Researcher: The target is a Mur ligase N-terminal catalytic domain-containing protein from Pseudomonadota.

Target sequence: MSKKRVHILGICGTFMGGLALLGKEKGMDISGCDNNVYPPMSDHLNDMGIEIIESYDPSHLPKAEEYVIGNSIMRGNPALEHLLSSKANIISGPEWLYSNILKNRKVIAVSGTHGKNYYHGNDCLDIPRPGY

Starting minibinder: DPDIGVVLVNDGDDSFALAVPLDEDDDDDSYRFRVLIAIEGHLFRRTIILPKLDEDEDDDDVLDRLYDAVMEILDELVEELEAQ

A model of the two together, with the target as the first chain:
């Protein structure tokens, strides 16, 4: 049985690395790219068998069923621009988390010092994200 | 009984945690959760075991106890990371 292939741009960020862990735990085929590849995150991802491509060169992008775009990835990023022009299946980190993990779950979301909030999983689009 | 999860996301991209039920490991006396944690560039996995209470505990009560347990783990991990 083939696994769902998911490729994460900016995979070495804390949030995006967390999403990679979640995807791996759910049985997905996770890979990613980043131009800031260094320990400790790179060691954790490597220990999980997750391939990290150390560039945003579009010629190195693998085929994937879904491309998750890290919050720090801006227009002008060569990999992002290629994915946009080829009409690839692109999704943000927060939307990916909702769609694949939180949907149909009762969720507490906490944003730093803001205290906790309760959400039904199907309504979790307001969960706080890095950078607000 | 719906699945329960806890997500902690901070303003500075420093932490992310999710606790989800372990589907096959529930027993009659406890709830069991896998906790997946990304904090300050580190990844951790933990298991939380919450004894079932006989009283009028609903899903919100279980979620509150789970949240407290997750926050305790995060506090411990922050202290460990600061000691490095």
């Amino acid at each position: 049985m083939s696994k769902k292939r998911v490729h994460i741009l900016g995979i070495c960020g804390t949030f995006m690395g967390g999403l990679a862990l979640l995807g791996k735990e759910k049985g997905m085929d996770i890979s990613g790219c980043d131009n800031n590849v260094y320990p400790p995150m790179s060691d954790h991802l490597n220990d999980m068998g997750i391939e990290i491509i150390e560039s945003y060169d579009p010629s190195h992008l693998p085929k994937a069923e879904e491309y998750v775009i890290g919050n720090s990835i801006m227009r002008g990023n060569p990999a992002l621009e290629h994915l946009l022009s080829s009409k690839a299946n692109i999704i943000s980190g927060p939307e990916w988390l909702y769609s694949n993990i939180l949907k149909n779950r009762k969720v507490i979301a906490v944003s730093g010092t803001h205290g906790k909030n309760y959400y039904h999983g199907n309504d979790c689009l307001d969960i706080p994200r890095p950078g607000y | 009984d719906p699945d329960i999860g806890v997500v902690l996301v901070n303003d500075g991209d420093d932490s992310f945690a999710l606790a989800v039920p372990l589907d096959e490991d529930d027993d009659d006396d406890s709830y069991r959760f896998r906790v997946l944690i990304a904090i300050e560039g580190h990844l951790f996995r933990r298991t939380i075991i919450l004894p079932k209470l006989d009283e009028d505990e609903d899903d919100d009560d279980v979620l509150d106890r789970l949240y407290d347990a997750v926050m305790e783990i995060l506090d411990e991990l922050v202290e460990e990371l600061e000691a490095q």

All structures and binding effects here are computed estimates, and none has been tested experimentally.

What does L8I/V20M do, in the binder's first and second strands?

Modeller: Computed binding goes up, and this variant becomes the working design. Binder Leu8 only grazes target Val110, whereas Ile8 rests against target Leu102 and Val107 and makes backbone hydrogen bonds with Ile108 and Val110. Binder Met20 reaches target Lys26, where the shorter Val20 has no lasting contact. Either edit could account for the gain.

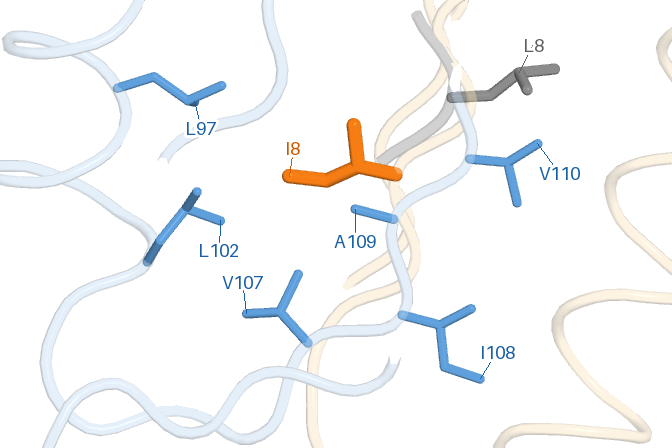
L8I near target Leu102, Val107, Ile108 and Val110, with the old side chain gray, the new one orange and target residues blue. Here and below, any dashes link polar atoms that lie close in one sampled model; some don't hold up in repeat predictions, and the text doesn't count them.

Researcher: What about L36R/L43M, in the third and fourth strands?

Modeller: It underperforms in silico, so neither edit stays. Binder Leu36 lies against Leu21, Leu22 and Glu25 on a target helix. Arg36 forms a salt bridge with Glu25 but gives up Leu21. Binder Met43 keeps target Leu21 and His44, yet loses Leu43's contacts with Gly17 and Met41 and its backbone hydrogen bond to His44. The added charge pair apparently cannot make up for a looser fit.

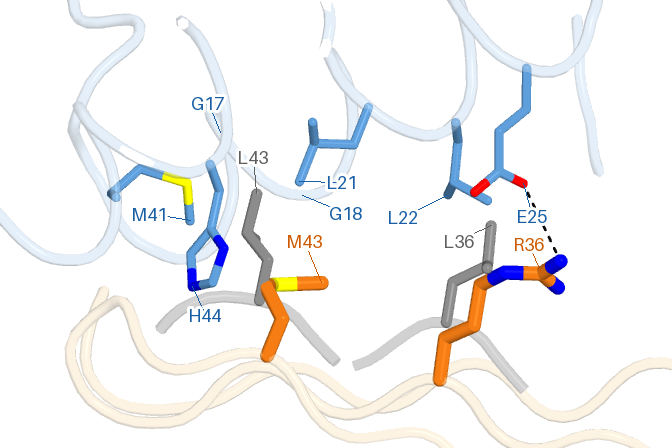
L36R and L43M beside target Gly17, Leu21, Leu22, Glu25, Met41 and His44.

Researcher: And G12N/L43A, in a loop and the fourth strand?

Modeller: Computed binding goes down, and the working design stands. Neither Gly12 nor Asn12 of the binder has a lasting target contact. Binder Ala43 still holds target His44 but is too short to reach Gly17, Leu21 and Met41 as leucine does. That lost packing is a plausible cause, though asparagine could also disturb the loop.

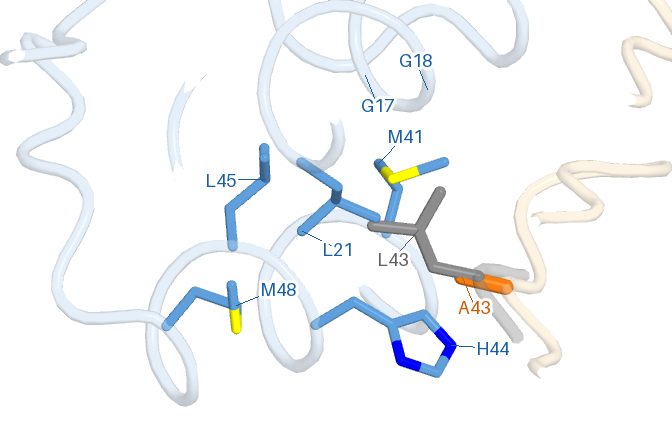
L43A among target Gly17, Leu21, Met41 and His44.

Researcher: How does N10R/V62I fare, in the first strand and the helix?

Modeller: It outperforms the working design in silico, and both edits carry forward. Binder Arg10 retains Asn10's backbone hydrogen bonds with target Val110 and Gly112, and its longer side chain lies against target Phe15. Binder position 62 makes no regular target contact as valine or isoleucine. The Phe15 contact may help, but so might a change within the binder's own helix.

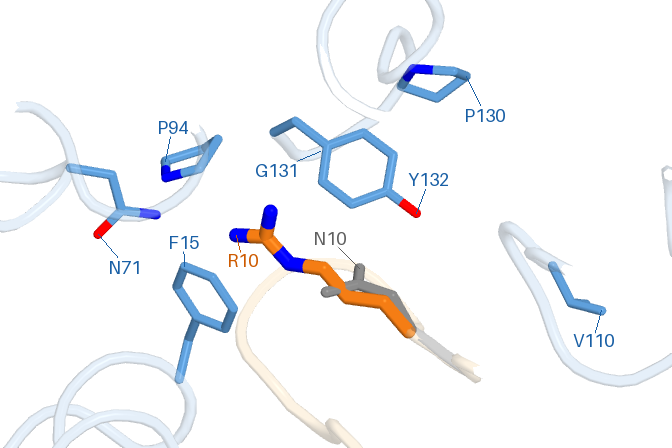
N10R near target Phe15, Val110 and Gly131.

Researcher: What happens with L36K on its own?

Modeller: Computed binding goes down, so Leu36 stays. Binder Lys36 keeps the contacts with target Leu21, Leu22 and Glu25 and adds a salt bridge to Glu25, which does not explain a loss. Farther away, the strand pairing slips: binder Gly5 replaces Val6 as the backbone partner of target Lys106 and Ile108, and binder Ile8 leaves target Leu102. Together with the Arg36 variant, this suggests the site suits an uncharged, greasy side chain despite the nearby glutamate.

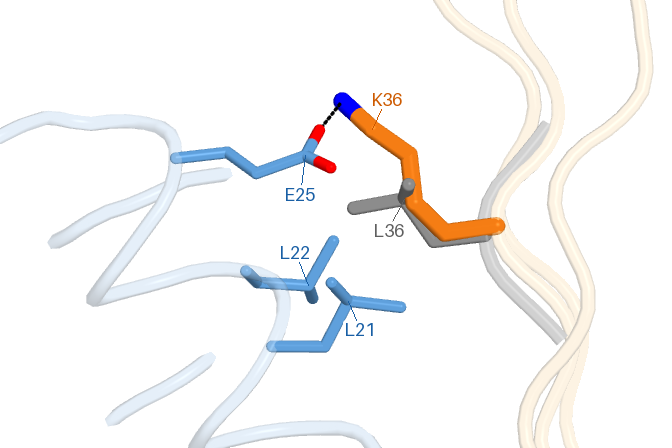
L36K against target Leu21, Leu22 and Glu25.

Researcher: What does R10E/F16Q do, in the first two strands?

Modeller: It underperforms badly in silico and is dropped. No reliable binding arrangement emerges, so only the old contacts can be described. Binder Arg10 touches target Phe15, and binder Phe16 fills a hydrophobic patch formed by target Phe15, Gly18, Leu19 and Leu97. Glutamine is probably a poor substitute for that ring, and glutamate reverses a charge close by, but their effects cannot be separated.

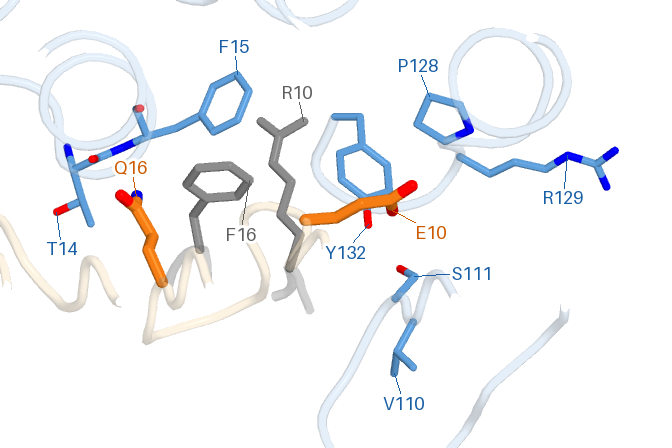
R10E and F16Q laid onto the earlier design's pose, near target Thr14, Phe15 and Val110.

Researcher: And V6M/I39H, in the first and third strands?

Modeller: Computed binding goes down sharply, and both edits are discarded. Binder Val6 sits against target Arg105 and Val107, with backbone hydrogen bonds to Lys106 and Ile108. Met6 loses those bonds and merely brushes Val107 and Ile108. Binder position 39 skims target Thr14 with either residue. Valine's branched side chain favors strand geometry, so losing it may loosen the pairing. Binder Arg10 and Phe16 also lose contacts.

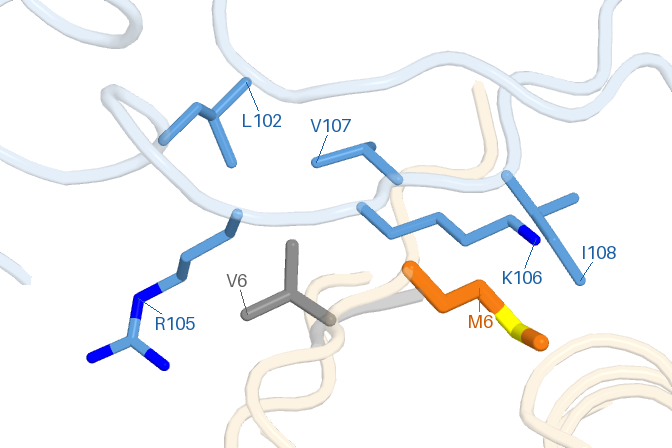
V6M alongside target Arg105, Lys106, Val107 and Ile108.

Researcher: What about I8L, which restores the starting residue?

Modeller: This variant outperforms in silico and becomes the working design. The backbone hydrogen bonds with target Ile108 and Val110 persist, while the binder side chain moves from target Leu102 and Val107 to Leu97. Leucine branches farther from the backbone than isoleucine, which may fit better here. Met20 now looks the likelier source of the gain from L8I/V20M, although the surrounding sequence has since changed.

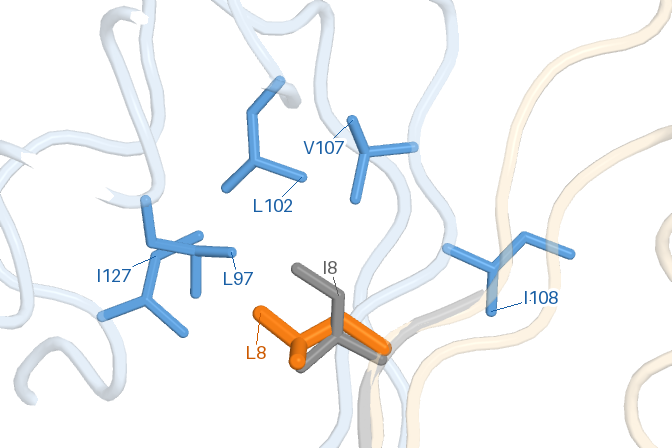
I8L near target Leu97, Leu102, Val107 and Ile108.

Researcher: How does R45L do, in the fourth strand?

Modeller: Computed binding goes down steeply, so Arg45 is retained. Binder Arg45 lies against target Leu21 and forms a salt bridge with Glu25. Leu45 touches both but cannot pair with the charge. Binder Arg34 also stops resting on Glu25, and binder His42 loses its hydrogen bond to target His44. Unlike position 36, this position seems to need its positive charge.

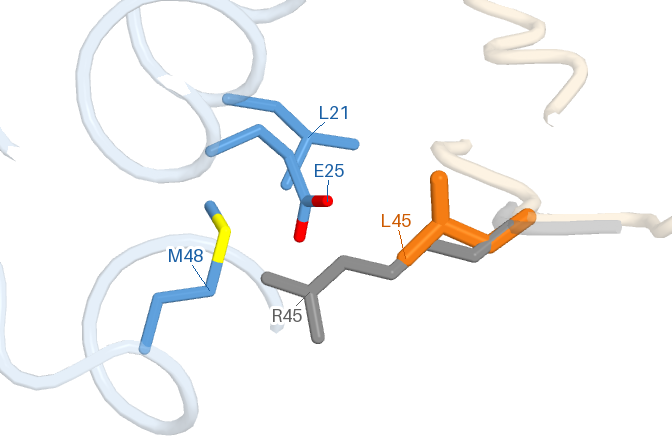
R45L beside target Leu21, Glu25 and Met48.

Researcher: And L18K/L63N, in the second strand and the helix?

Modeller: The pair underperforms by a wide margin in silico and is set aside. The variant has no trustworthy placement on the target. In the working design, binder Leu18 meets target Leu22, and binder Leu63 covers target Lys106 and Ile108. Both edits put polar groups where leucine provides nonpolar packing, so either could be responsible.

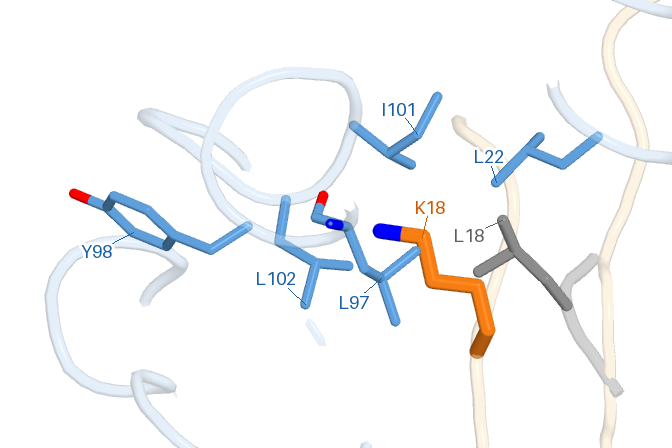
L18K laid onto the earlier design's pose, near target Leu22, Leu97 and Ile101.

Researcher: What comes of R10W/L18M?

Modeller: Computed binding goes down a long way, leaving the working design as it is. Binder Trp10 hardly reaches target Val110, and Arg10's contact with Phe15 and backbone bonds to Val110 and Gly112 are gone. Binder Met18 keeps target Leu22 and adds Leu97 and Ile101. That points toward the bulky tryptophan disrupting the strand pairing, though neither edit appears alone.

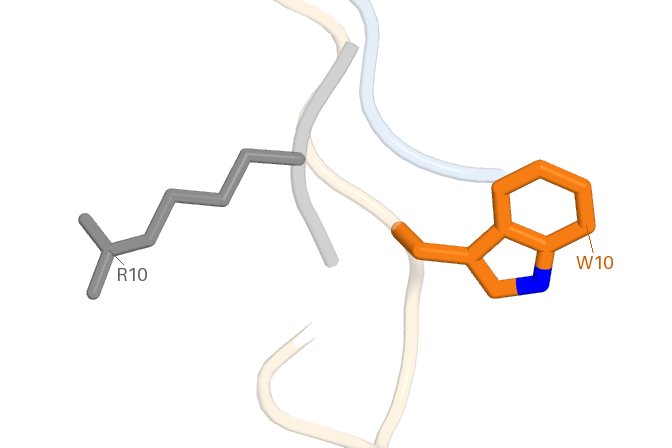
R10W with the old binder laid onto the new pose, and no target residue close enough to draw.

Researcher: What about V7P, in the first strand?

Modeller: It underperforms severely in silico, so Val7 stays. Both binder residues only graze target Ile108, but with proline the binder shifts on the target. Binder Val6, Leu8 and Arg10 lose their contacts with target Val107, Leu97 and Phe15, respectively. Proline lacks a backbone NH and restricts the chain's angles, so it probably distorts the strand carrying those neighbors.

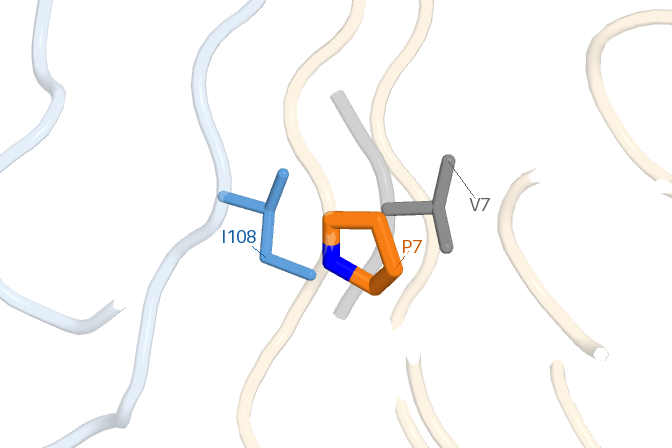
V7P next to target Ile108.

Researcher: And D3N, in the N-terminal loop?

Modeller: Computed binding is essentially unchanged, and the working design keeps Asp3. Neutral Asn3 loses the binder's salt bridge to target Arg105 and finds no other steady partner. A charge pair near a chain end, where water can readily compete, may contribute little.

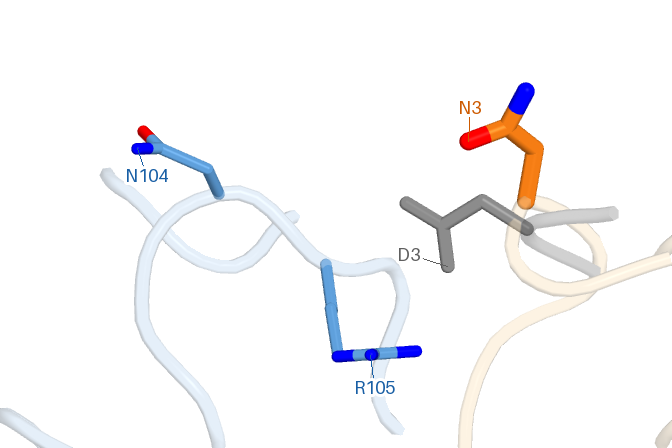
D3N near target Asn104 and Arg105.

Researcher: How does L8M/E40M fare, in the first strand and a loop?

Modeller: Computed binding goes down heavily, and neither edit is kept. The prediction settles on no dependable complex. Binder Leu8 normally meets target Leu97 from within the paired strand, while binder Glu40 only skims target Thr14 and Pro40. A more flexible side chain at 8 or the lost loop charge could matter, but the contacts leave the cause open.

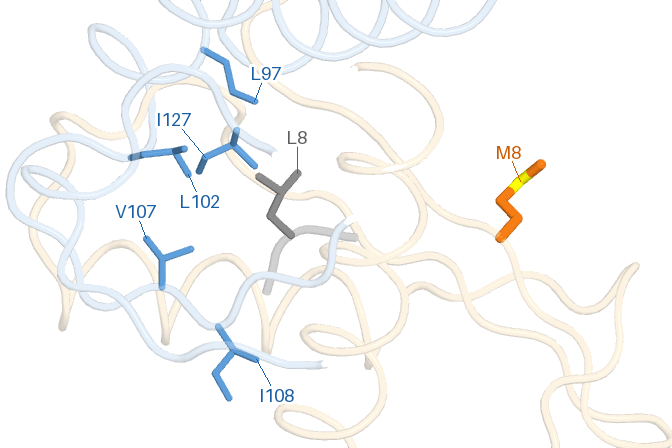
L8M laid onto the earlier design's pose, near target Leu97, Leu102 and Val107.

Researcher: What does G5D/I37F do, in the N-terminal loop and third strand?

Modeller: It strongly underperforms in silico and is not adopted. Binder Gly5 lightly touches target Arg105 and Lys106, whereas Asp5 gains a salt bridge to Arg105 and a hydrogen bond to the Lys106 backbone. Binder Phe37 loses Ile37's faint contact with target Leu21. Elsewhere, binder Leu8 leaves target Leu97 and binder Arg10 leaves target Phe15. Lost glycine flexibility or the larger ring may unsettle the sheet enough to outweigh the new bonds.

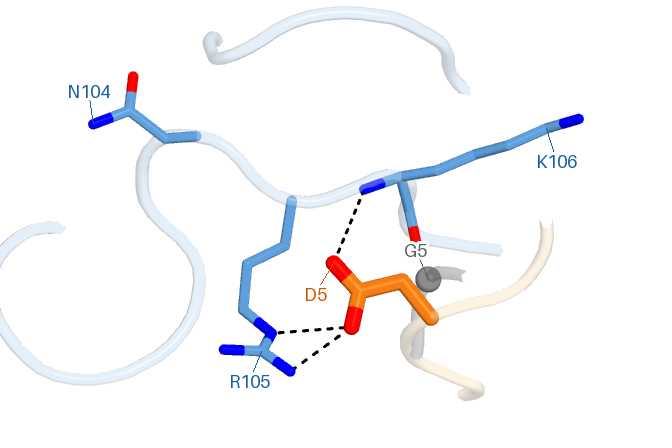
G5D beside target Asn104, Arg105 and Lys106.

Researcher: And D11N/L18V, in the first two strands?

Modeller: Computed binding stays about level, so the working design is unchanged. Binder Asn11 touches target Gly112 more lightly than Asp11 does, and binder Val18 only brushes target Leu22 and Ile101, where Leu18 sits firmly against Leu22. In this pairing, a smaller hydrophobic residue at 18 appears tolerable.

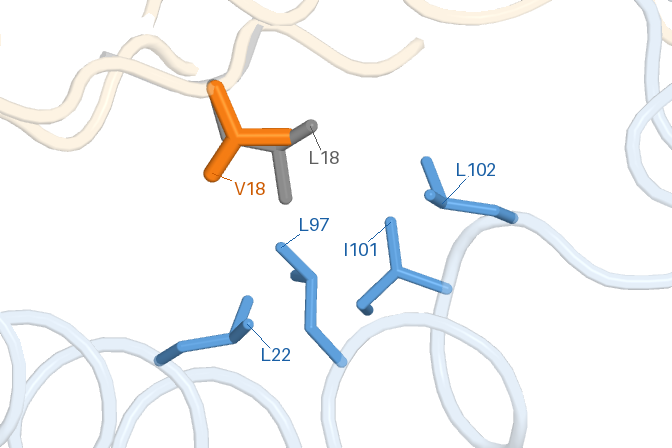
L18V near target Leu22, Leu97 and Ile101.

Researcher: What about D14N/Y67T, in a loop and the helix?

Modeller: It performs about the same in silico, and the edits are not carried forward. Binder position 14 skims target Thr14 either way. Binder Thr67 keeps Tyr67's contact with target Lys116 but loses Val110, which suggests the aromatic ring is dispensable.

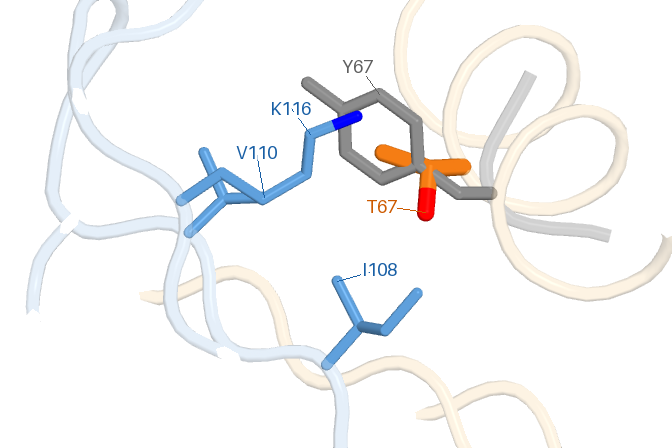
Y67T near target Ile108, Val110 and Lys116.

Researcher: And D11L/Y67R?

Modeller: Computed binding goes up, making this the working design. Binder Leu11 lies against target Tyr118, where Asp11 meets Gly112. Binder Arg67 keeps target Val110 and trades Lys116 for His120. Binder Asp14 also settles against target Thr14 and gains a backbone hydrogen bond with Phe15, although binder Leu8 and Phe16 leave target Leu97. Leucine against an aromatic ring and arginine's long reach are both plausible benefits, and neither is isolated.

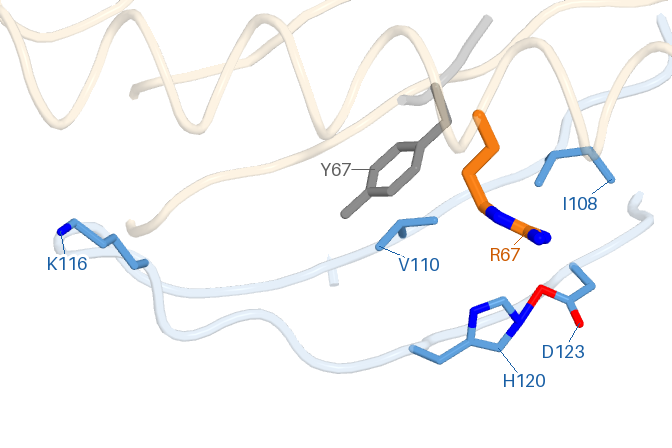
Y67R near target Val110, Lys116, His120 and Asp123.

Researcher: What does D13Y do, in the loop after the first strand?

Modeller: Computed binding holds steady, so Asp13 remains. Binder Asp13 just reaches target Tyr132, while Tyr13 makes a hydrogen bond to target Asn71. That bond brings no evident advantage.

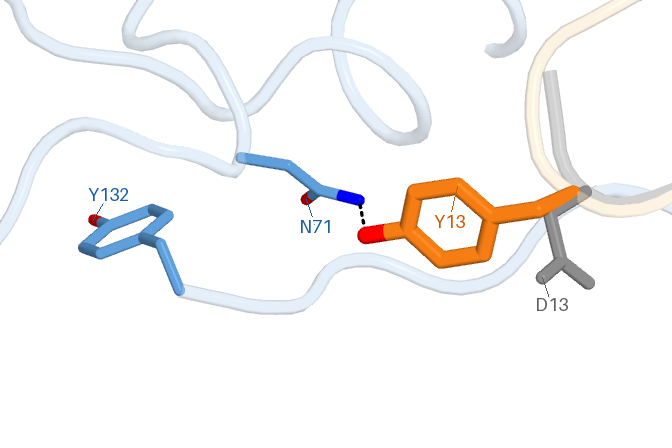
D13Y near target Asn71 and Tyr132.

Researcher: Which design comes out best overall?

Modeller: The working design, carrying N10R/D11L/V20M/V62I/Y67R, far outperforms the start in silico, and its interface is predicted with confidence.

Final sequence: DPDIGVVLVRLGDDSFALAMPLDEDDDDDSYRFRVLIAIEGHLFRRTIILPKLDEDEDDDDILDRLRDAVMEILDELVEELEAQ

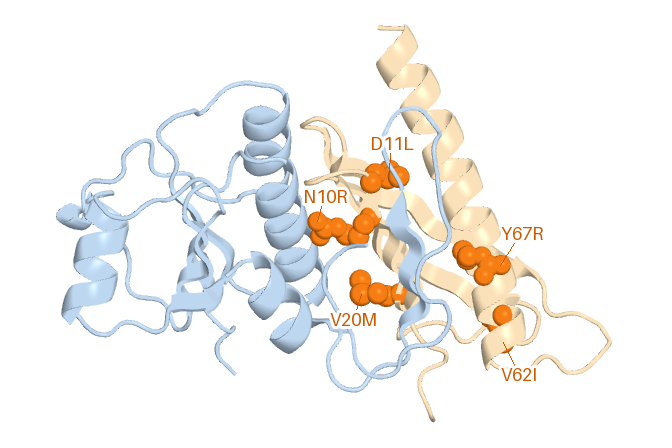
The whole final complex, with the target pale blue, the binder pale orange and side chains that differ from the start as orange spheres.

Researcher: What does this target want from a binder?

Modeller: The predictions favor an undistorted first strand, with binder Val6, Leu8 and Arg10 pairing through their backbones along target Lys106 to Gly112. They also favor hydrophobic cover for the target helix around Phe15, Leu21 and Leu22, from binder Phe16, Leu36 and Leu43, supported by nonpolar residues at 18 and 20. Target Glu25 is met by binder Arg34 and Arg45, and the evidence for keeping a positive charge is clearest at 45.

On the binder's helix, the favored design places Leu63 against target Ile108 and Arg67 against Val110 and His120. Arg67 arrives together with binder Leu11, which meets target Tyr118.

The predictions argue against proline at binder position 7, positive charge at 36 and leucine at 45. With less certainty, since the edits come in pairs, they disfavor methionine at 6 or 8, tryptophan or glutamate at 10, polar residues at 16, 18 or 63, and replacing Leu43. An extra salt bridge or hydrogen bond alone is no guarantee of better computed binding, especially when strand pairing or hydrophobic packing gives way.